Interviewer: How does a small protein grip a surface that mixes exposed strand backbone, greasy side chains and a cluster of histidines? The target is a HIT family hydrolase from Renibacterium salmoninarum, and the binder is a 76-residue minibinder.

Target sequence: MHAFYVNEVSGQLAVPGGMLVETDMVVGFQLPVLPDASDVYLGYMMVTPKRHNPSFGTLTAEEATDFGRVMQQLTAALEATIAERVYVLVTGHSYPHLHIHLVPRRHGTPKDVAWLESDSWPGARRGSQEEAAELVEQLRSELLNR

Starting binder: GETFIYRFRDEDGDEVEMEVEVDDDDDNEDVMEKFREALEEYAEEYPEFGVFDVNEMDLREIYIALLLLSYLLSRR

In silico complex, binder last:
Amino acid sequence: MHAFYVNEVSGQLAVPGGMLVETDMVVGFQLPVLPDASDVYLGYMMVTPKRHNPSFGTLTAEEATDFGRVMQQLTAALEATIAERVYVLVTGHSYPHLHIHLVPRRHGTPKDVAWLESDSWPGARRGSQEEAAELVEQLRSELLNR
Amino acid sequence: GETFIYRFRDEDGDEVEMEVEVDDDDDNEDVMEKFREALEEYAEEYPEFGVFDVNEMDLREIYIALLLLSYLLSRR
Repeated sequence: MHAFYVNEVSGQLAVPGGMLVETDMVVGFQLPVLPDASDVYLGYMMVTPKRHNPSFGTLTAEEATDFGRVMQQLTAALEATIAERVYVLVTGHSYPHLHIHLVPRRHGTPKDVAWLESDSWPGARRGSQEEAAELVEQLRSELLNR
Repeated sequence: GETFIYRFRDEDGDEVEMEVEVDDDDDNEDVMEKFREALEEYAEEYPEFGVFDVNEMDLREIYIALLLLSYLLSRR
């Protein structure tokens, strides 16, 4: 039997490597391994506001500024390391708390892989929770060197 | 089997814990239903974080919703 702590009562998420970027208003982190899988697409980032807010259009001006800064930082770090480019998606309005997907097109992804299949084609680089945490530490170091 | 544990504080400030236990012989539909039921319980308990229909969500959407909702609750 194996237990996973998904979150901590202190307001921290149990995501690989911890919060990669955090401002007063916005957090960015690597998507963890999902319950039906043994791995996750390495470099798949999520950005979400700390205040419950259903839409990009209802962010405050200060939150929107922080979103822009966090997304720029994460995209730059990913492109400096593992990705030729990063797709920015706002989907999944089924749950009405704004969350943004940053999906890297990793180096070596064949040209015929559709943009929205970058994380799902058979050769997509996937890893364990520990491998994702190692990537997050690499990206954290990249962010600090910028 | 694996157990997924969500920890947060309720409205009175007391630490609470919700568990989802995934058995080794669960198929994908079994796993989905267990996480859907967990999300439904949160949605009913904490309607201030949105109204939504869990029956239209796939497992990825359910898990991301639980992650985000747990985060929001842990910050209360």

Designer: It needs both hydrogen bonds and nonpolar packing. At the start, the binder's first strand pairs with the target's N-terminal segment, while its second helix lies across hydrophobic residues and histidines. Every structure and outcome here is computed, and none comes from an experiment.

Interviewer: Take the binder substitution L72V. Leu72, in the second helix, rests against the target's His52 and His97.

Designer: Predicted binding is weaker than for the starting design, and the variant has no reliable placement. Valine's shorter reach may matter in this setting, but no contacts confirm that.

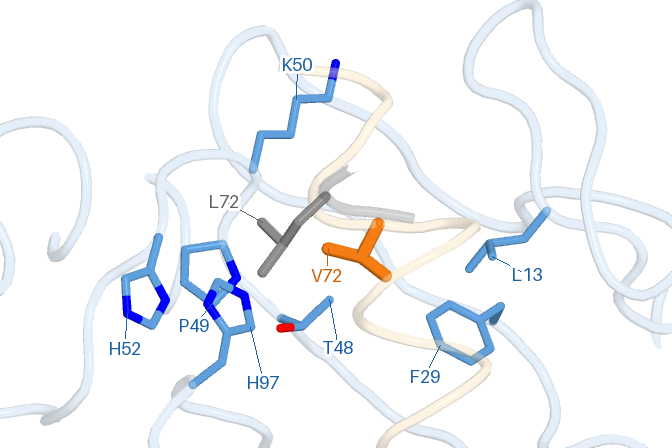
L72V laid onto the earlier design's pose near target His52 and His97, with the old side chain gray, the new one orange and target residues blue. Each close-up shows one of several predicted models, with close polar atoms joined by dashes; the text counts only contacts that most of the models share.

Interviewer: What about T3I/Y6V, in the first strand? Thr3 pairs with the backbone of target His2 and Phe4, and Tyr6 touches target Val6.

Designer: The modelled interaction gets weaker, with no dependable pose. Both new residues suit strands, so lost aromatic or polar surface may be responsible, though their effects cannot be separated.

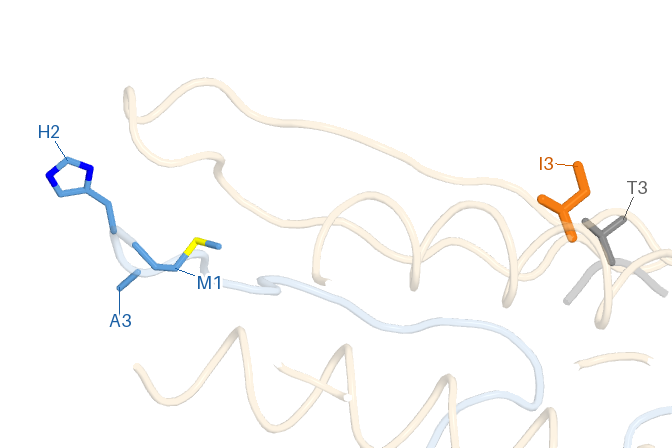
T3I beside target Met1, His2 and Ala3.

Interviewer: And F8S/L68Y/R75F? Phe8 grazes target Val9, Leu68 sits among target Thr48, Tyr95, His97 and His99, and Arg75 lies against the like-charged target Lys50.

Designer: Predicted affinity falls, and the binding geometry is uncertain. Tyrosine could crowd the recess that leucine fills, but either other substitution could contribute.

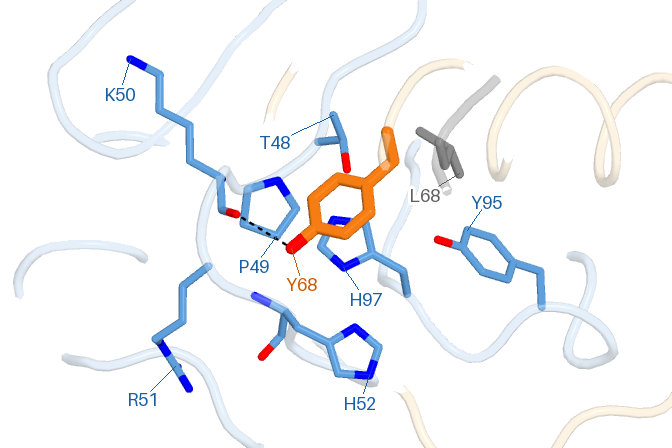
L68Y among target Thr48, His52, Tyr95 and His97.

Interviewer: How does E21D/E48L/I64P fare? The glutamates only brush target Met1 and His52, respectively, while Ile64 contacts target Leu31 and Met46.

Designer: This is expected to be a much weaker binder, with no trustworthy pose. Proline is the likeliest cause, since it lacks the amide hydrogen that a mid-helix position needs, but it is not tested alone.

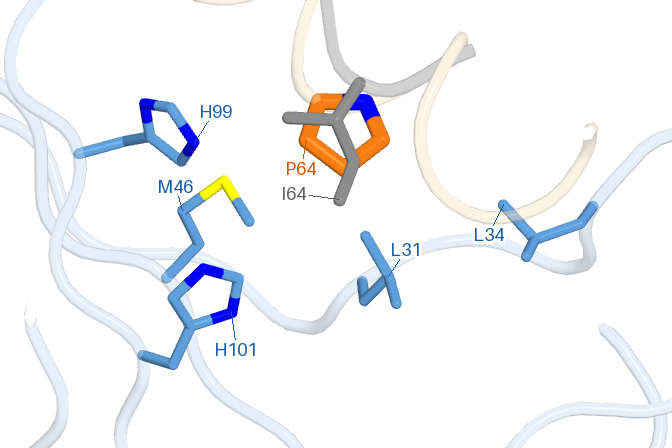
I64P laid onto the earlier design's pose near target Leu31 and Met46.

Interviewer: F4Y adds a hydroxyl to the binder's Phe4, which touches the target's Phe4, Val6 and Pro35. What happens?

Designer: Predicted binding is stronger, making this the best design so far. Tyr4 keeps target Pro35 and now meets Val9. The strand pairing shifts too: binder Thr3 bonds to the backbone of target Ser10, and binder Ile5 to that of Glu8. The more polar ring may favor this new alignment.

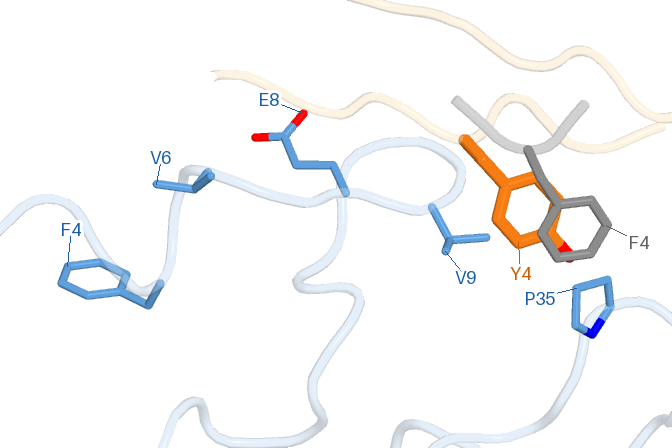
F4Y with target Phe4, Val6, Val9 and Pro35.

Interviewer: On that background, consider T3I/M57N/E61M/R75V. Thr3 pairs with target Ser10, Met57 and Glu61 both contact target Ser94 and Tyr95, and Arg75 forms a salt bridge with target Glu22.

Designer: Predicted affinity falls sharply, and no pose is credible. Changing both residues beside the target's Tyr95 loop may disturb its packing, though the other substitutions cloud that reading.

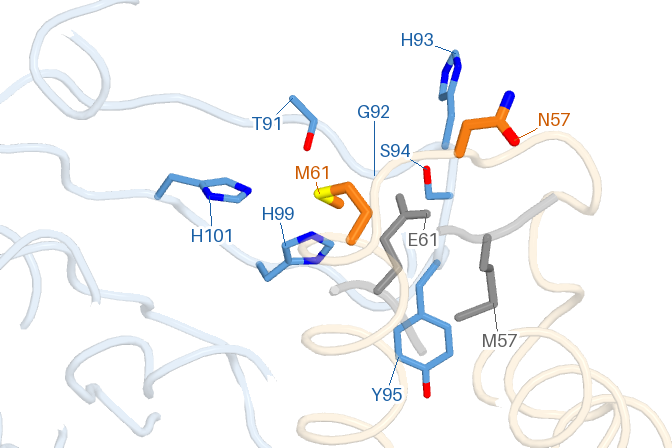
E61M and M57N near target His93, Ser94 and Tyr95.

Interviewer: What of R7D/F35Y/I64T? Arg7 makes a salt bridge with target Glu8, Phe35 touches target Pro35, and Ile64 now lies against target Phe29, Leu31 and Pro32.

Designer: The modelled interaction gets far weaker, leaving the placement unresolved. Aspartate would face another negative charge, and threonine would bring a hydroxyl into a greasy patch. Either could hurt.

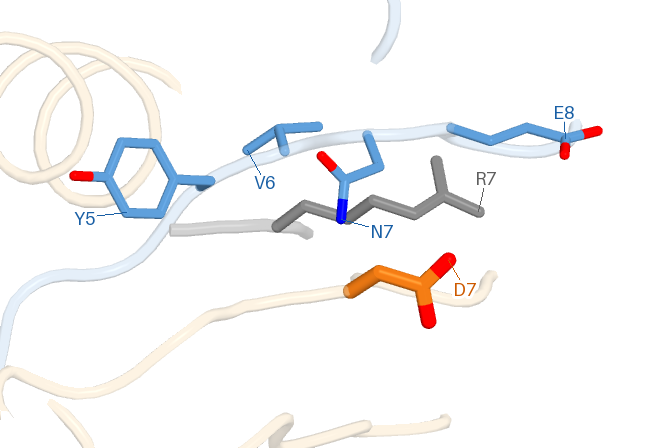
R7D beside target Asn7 and Glu8.

Interviewer: Take I5L/R60F/L67V/R75L. Ile5 pairs with target Glu8, and Arg60 touches target Leu31 and Leu34 while hydrogen bonding to Tyr44. Leu67 contacts target Asn7, and Arg75 bridges to target Glu22.

Designer: The combination is predicted to weaken binding. Phe60 adds contact with target Met46 and His101 but cannot make the Tyr44 bond. Leu5 pairs with target Asn7 instead, Val67 hardly reaches the target, and Leu75 rests on target Lys50 with no salt bridge. The added nonpolar contact apparently fails to repay these losses.

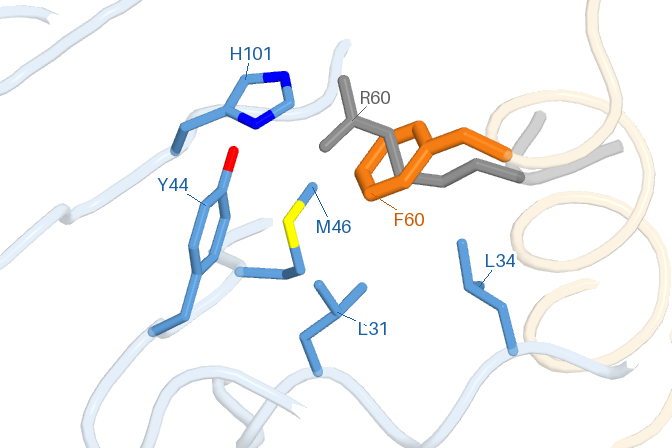
R60F among target Leu31, Leu34, Tyr44, Met46 and His101.

Interviewer: And A65L? Ala65, in the second helix, touches target Tyr95.

Designer: Predicted binding is much weaker, and the binder finds no convincing position. Alanine probably lets the helix sit close to that ring, with too little room for leucine.

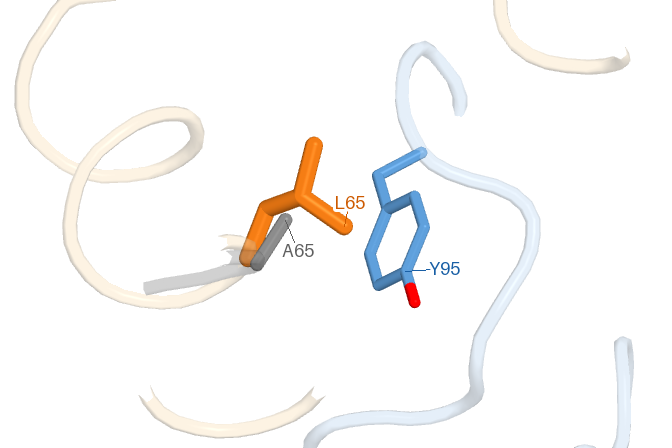
A65L next to target Tyr95.

Interviewer: How about F52K/L59M/R75N? Phe52 lies on target Tyr95 and Pro96, Leu59 on target Pro35 and Asp36, and Arg75 sits near target Lys50 while bridging to Glu22.

Designer: Predicted affinity rises, and this becomes the best design so far. Lys52 makes a backbone hydrogen bond with target Ser94, Met59 keeps leucine's partners, and Asn75 has no lasting contact. The new bond or reduced repulsion from target Lys50 may help, though earlier variants that replace Arg75 lose ground, and no substitution is isolated here.

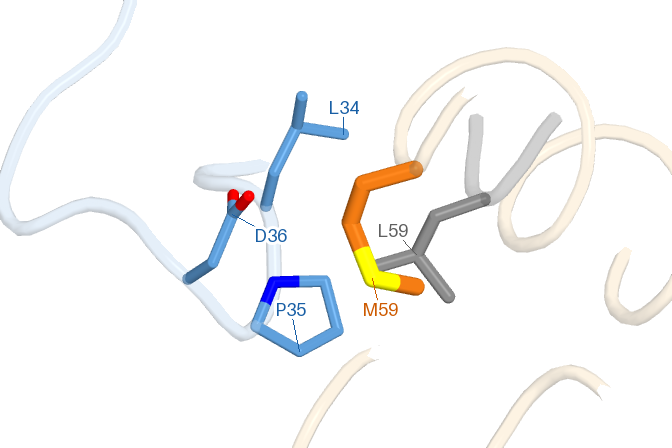
L59M beside target Leu34, Pro35 and Asp36.

Interviewer: What does L67E do? Leu67 now contacts target Phe4 and Pro32.

Designer: The modelled interaction gets weaker. Glu67 keeps target Phe4 but loses Pro32, and binder Tyr6 leaves target Asn7. In this arrangement the carboxylate gains no hydrogen bond, which plausibly makes it costly beside nonpolar surface.

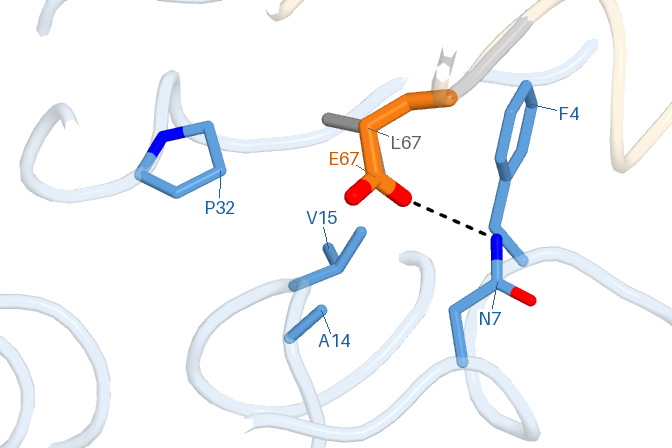
L67E near target Phe4, Asn7 and Pro32.

Interviewer: And R60M? Arg60 touches target Leu34 and hydrogen bonds to Tyr44.

Designer: Predicted affinity falls a long way. Met60 contacts target Leu31, Met46 and His101, but the Tyr44 bond goes, the pose shifts, and binder Thr3 loses its pairing with target Ser10. Phenylalanine also forfeits the Tyr44 bond, suggesting that arginine's polar tip anchors the helix.

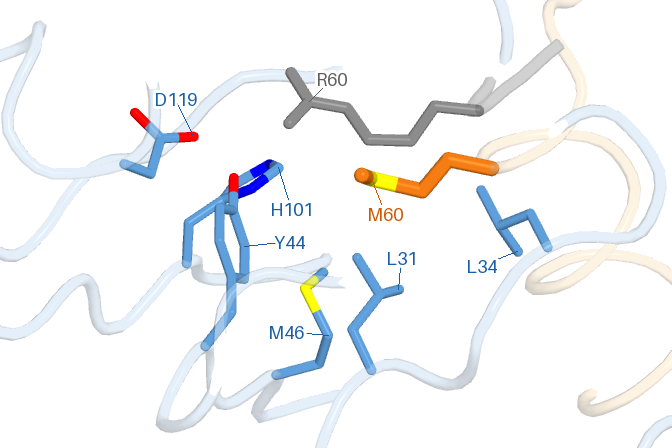
R60M among target Leu31, Tyr44, Met46, His101 and Asp119.

Interviewer: What about Y42F/L67E? Tyr42, in the first helix, has no persistent target contact, and Leu67 again starts against target Phe4 and Pro32.

Designer: This is expected to be a weaker binder. Phe42 stays off the interface, Glu67 only skims target Asn7, Leu13 and Ala14, and binder Thr3 loses target Ser10. The glutamate again seems to lack a firm polar partner.

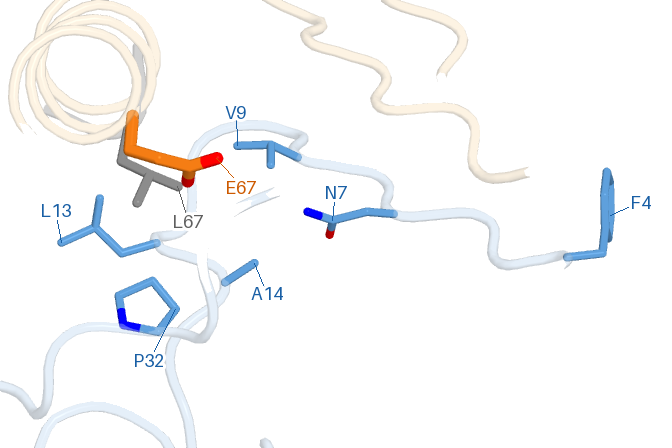
L67E near target Asn7, Leu13, Ala14 and Pro32.

Interviewer: Consider V31I/L72V. Val31, in the first helix, touches target Pro35, and Leu72 contacts target His52 and His97.

Designer: The pair is predicted to strengthen binding and is carried forward. Ile31 extends to target Asp36, Val72 keeps both histidines, and binder Arg9 and Glu15 gain hydrogen bonds to target Tyr5. Isoleucine's reach may help. L72V alone weakens predicted binding in the starting design, so its effect may depend on the surroundings, or Ile31 may outweigh its cost.

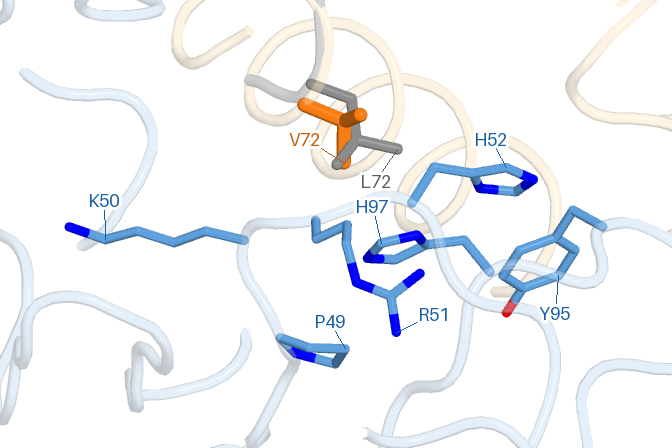
L72V near target His52, Tyr95 and His97.

Interviewer: And R9K/F49Y? Arg9 touches and hydrogen bonds to target Tyr5, while Phe49 rests on target His52.

Designer: Predicted binding is essentially unchanged, so neither substitution is kept. Lys9 and Tyr49 touch the same partners, although binder positions 9 and 15 both lose their bonds to target Tyr5. Those bonds may contribute little.

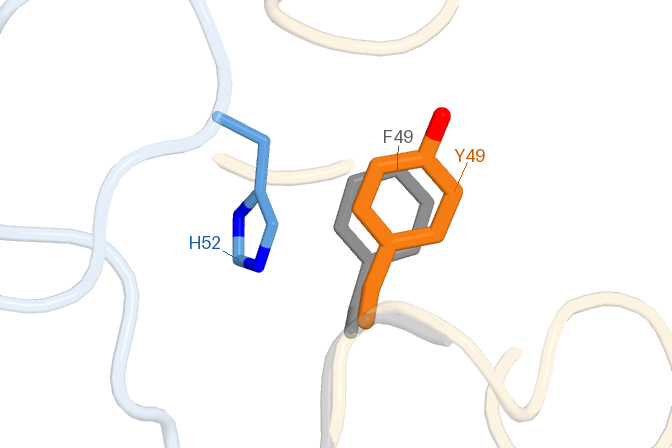
F49Y beside target His52.

Interviewer: What happens with E2K/L67E/S70T/Y71I? Glu2 touches target Val9, Leu67 now contacts target Asn7 and Pro32, and Ser70 hydrogen bonds to that Asn7. Tyr71 lies on target Met19, Val27 and Lys50 and bonds to Glu22.

Designer: The modelled interaction gets stronger, and all four are kept. Glu67 now hydrogen bonds to target Asn7 and lies against Val15 and Phe29. Lys2 keeps target Val9, Thr70 touches target Tyr5 and Asn7, and Ile71 gives up the Glu22 bond but adds Tyr5. Binder Arg7 and Arg9 pair with the backbone of target Val6 and Phe4, though Arg7 loses its salt bridge. Glutamate may be acceptable here because it finally has a partner, but the gain belongs to the set.

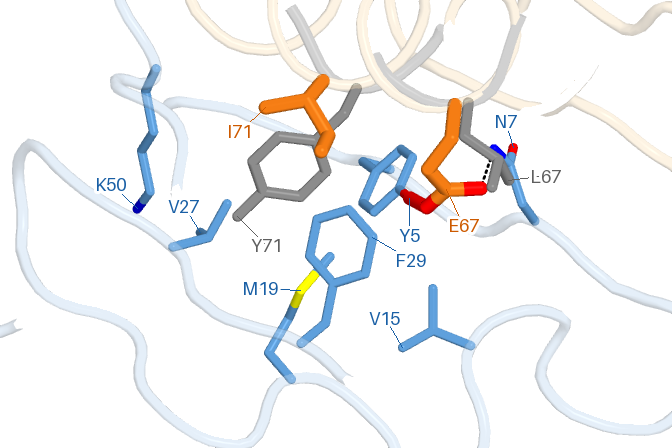
Y71I and L67E with target Tyr5, Asn7, Val15, Met19, Val27, Phe29 and Lys50.

Interviewer: Which design comes out best overall?

Designer: That one, carrying E2K/F4Y/V31I/F52K/L59M/L67E/S70T/Y71I/L72V/R75N. Its predicted binding is far stronger than the start's, and its interface is modelled with confidence.

Final binder: GKTYIYRFRDEDGDEVEMEVEVDDDDDNEDIMEKFREALEEYAEEYPEFGVKDVNEMDMREIYIALELLTIVLSNR

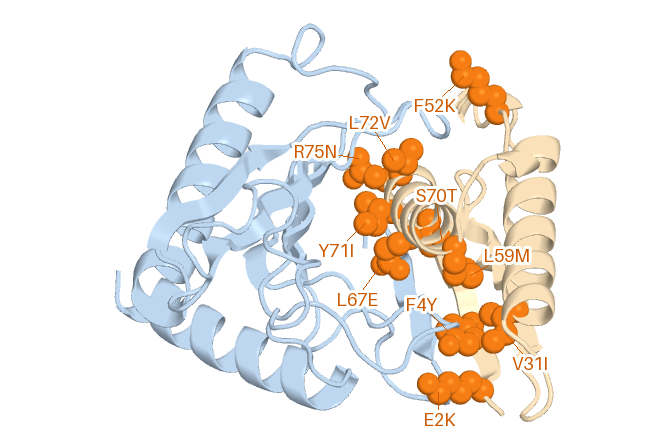
The whole final complex, with the target pale blue, the binder pale orange and side chains that differ from the start as orange spheres.

Interviewer: So what does this target want from a binder?

Designer: The predictions favor a strand that pairs with the target's backbone from Phe4 to Ser10, with binder Tyr4 against target Val9 and Pro35. Binder Ile31, Phe35, Met59 and Tyr63 also surround that proline with nonpolar surface.

Along the second helix, they favor Arg60, which in the final model bonds to target Tyr44 and His101 and forms a salt bridge with Asp119. Position 65 should stay small beside target Tyr95. Aliphatic residues suit position 64 against target Leu31 and Met46, position 68 by His97 and His99, and position 71 against Met19 and Val27, though that evidence comes from combined substitutions.

They disfavor a nonpolar residue at 60, bulk at 65, glutamate at 67 without a hydrogen-bond partner, and probably proline within the helix. Positions 67 and 72 are best judged together with the rest of the design, since the same substitution appears in both weaker and stronger predicted binders.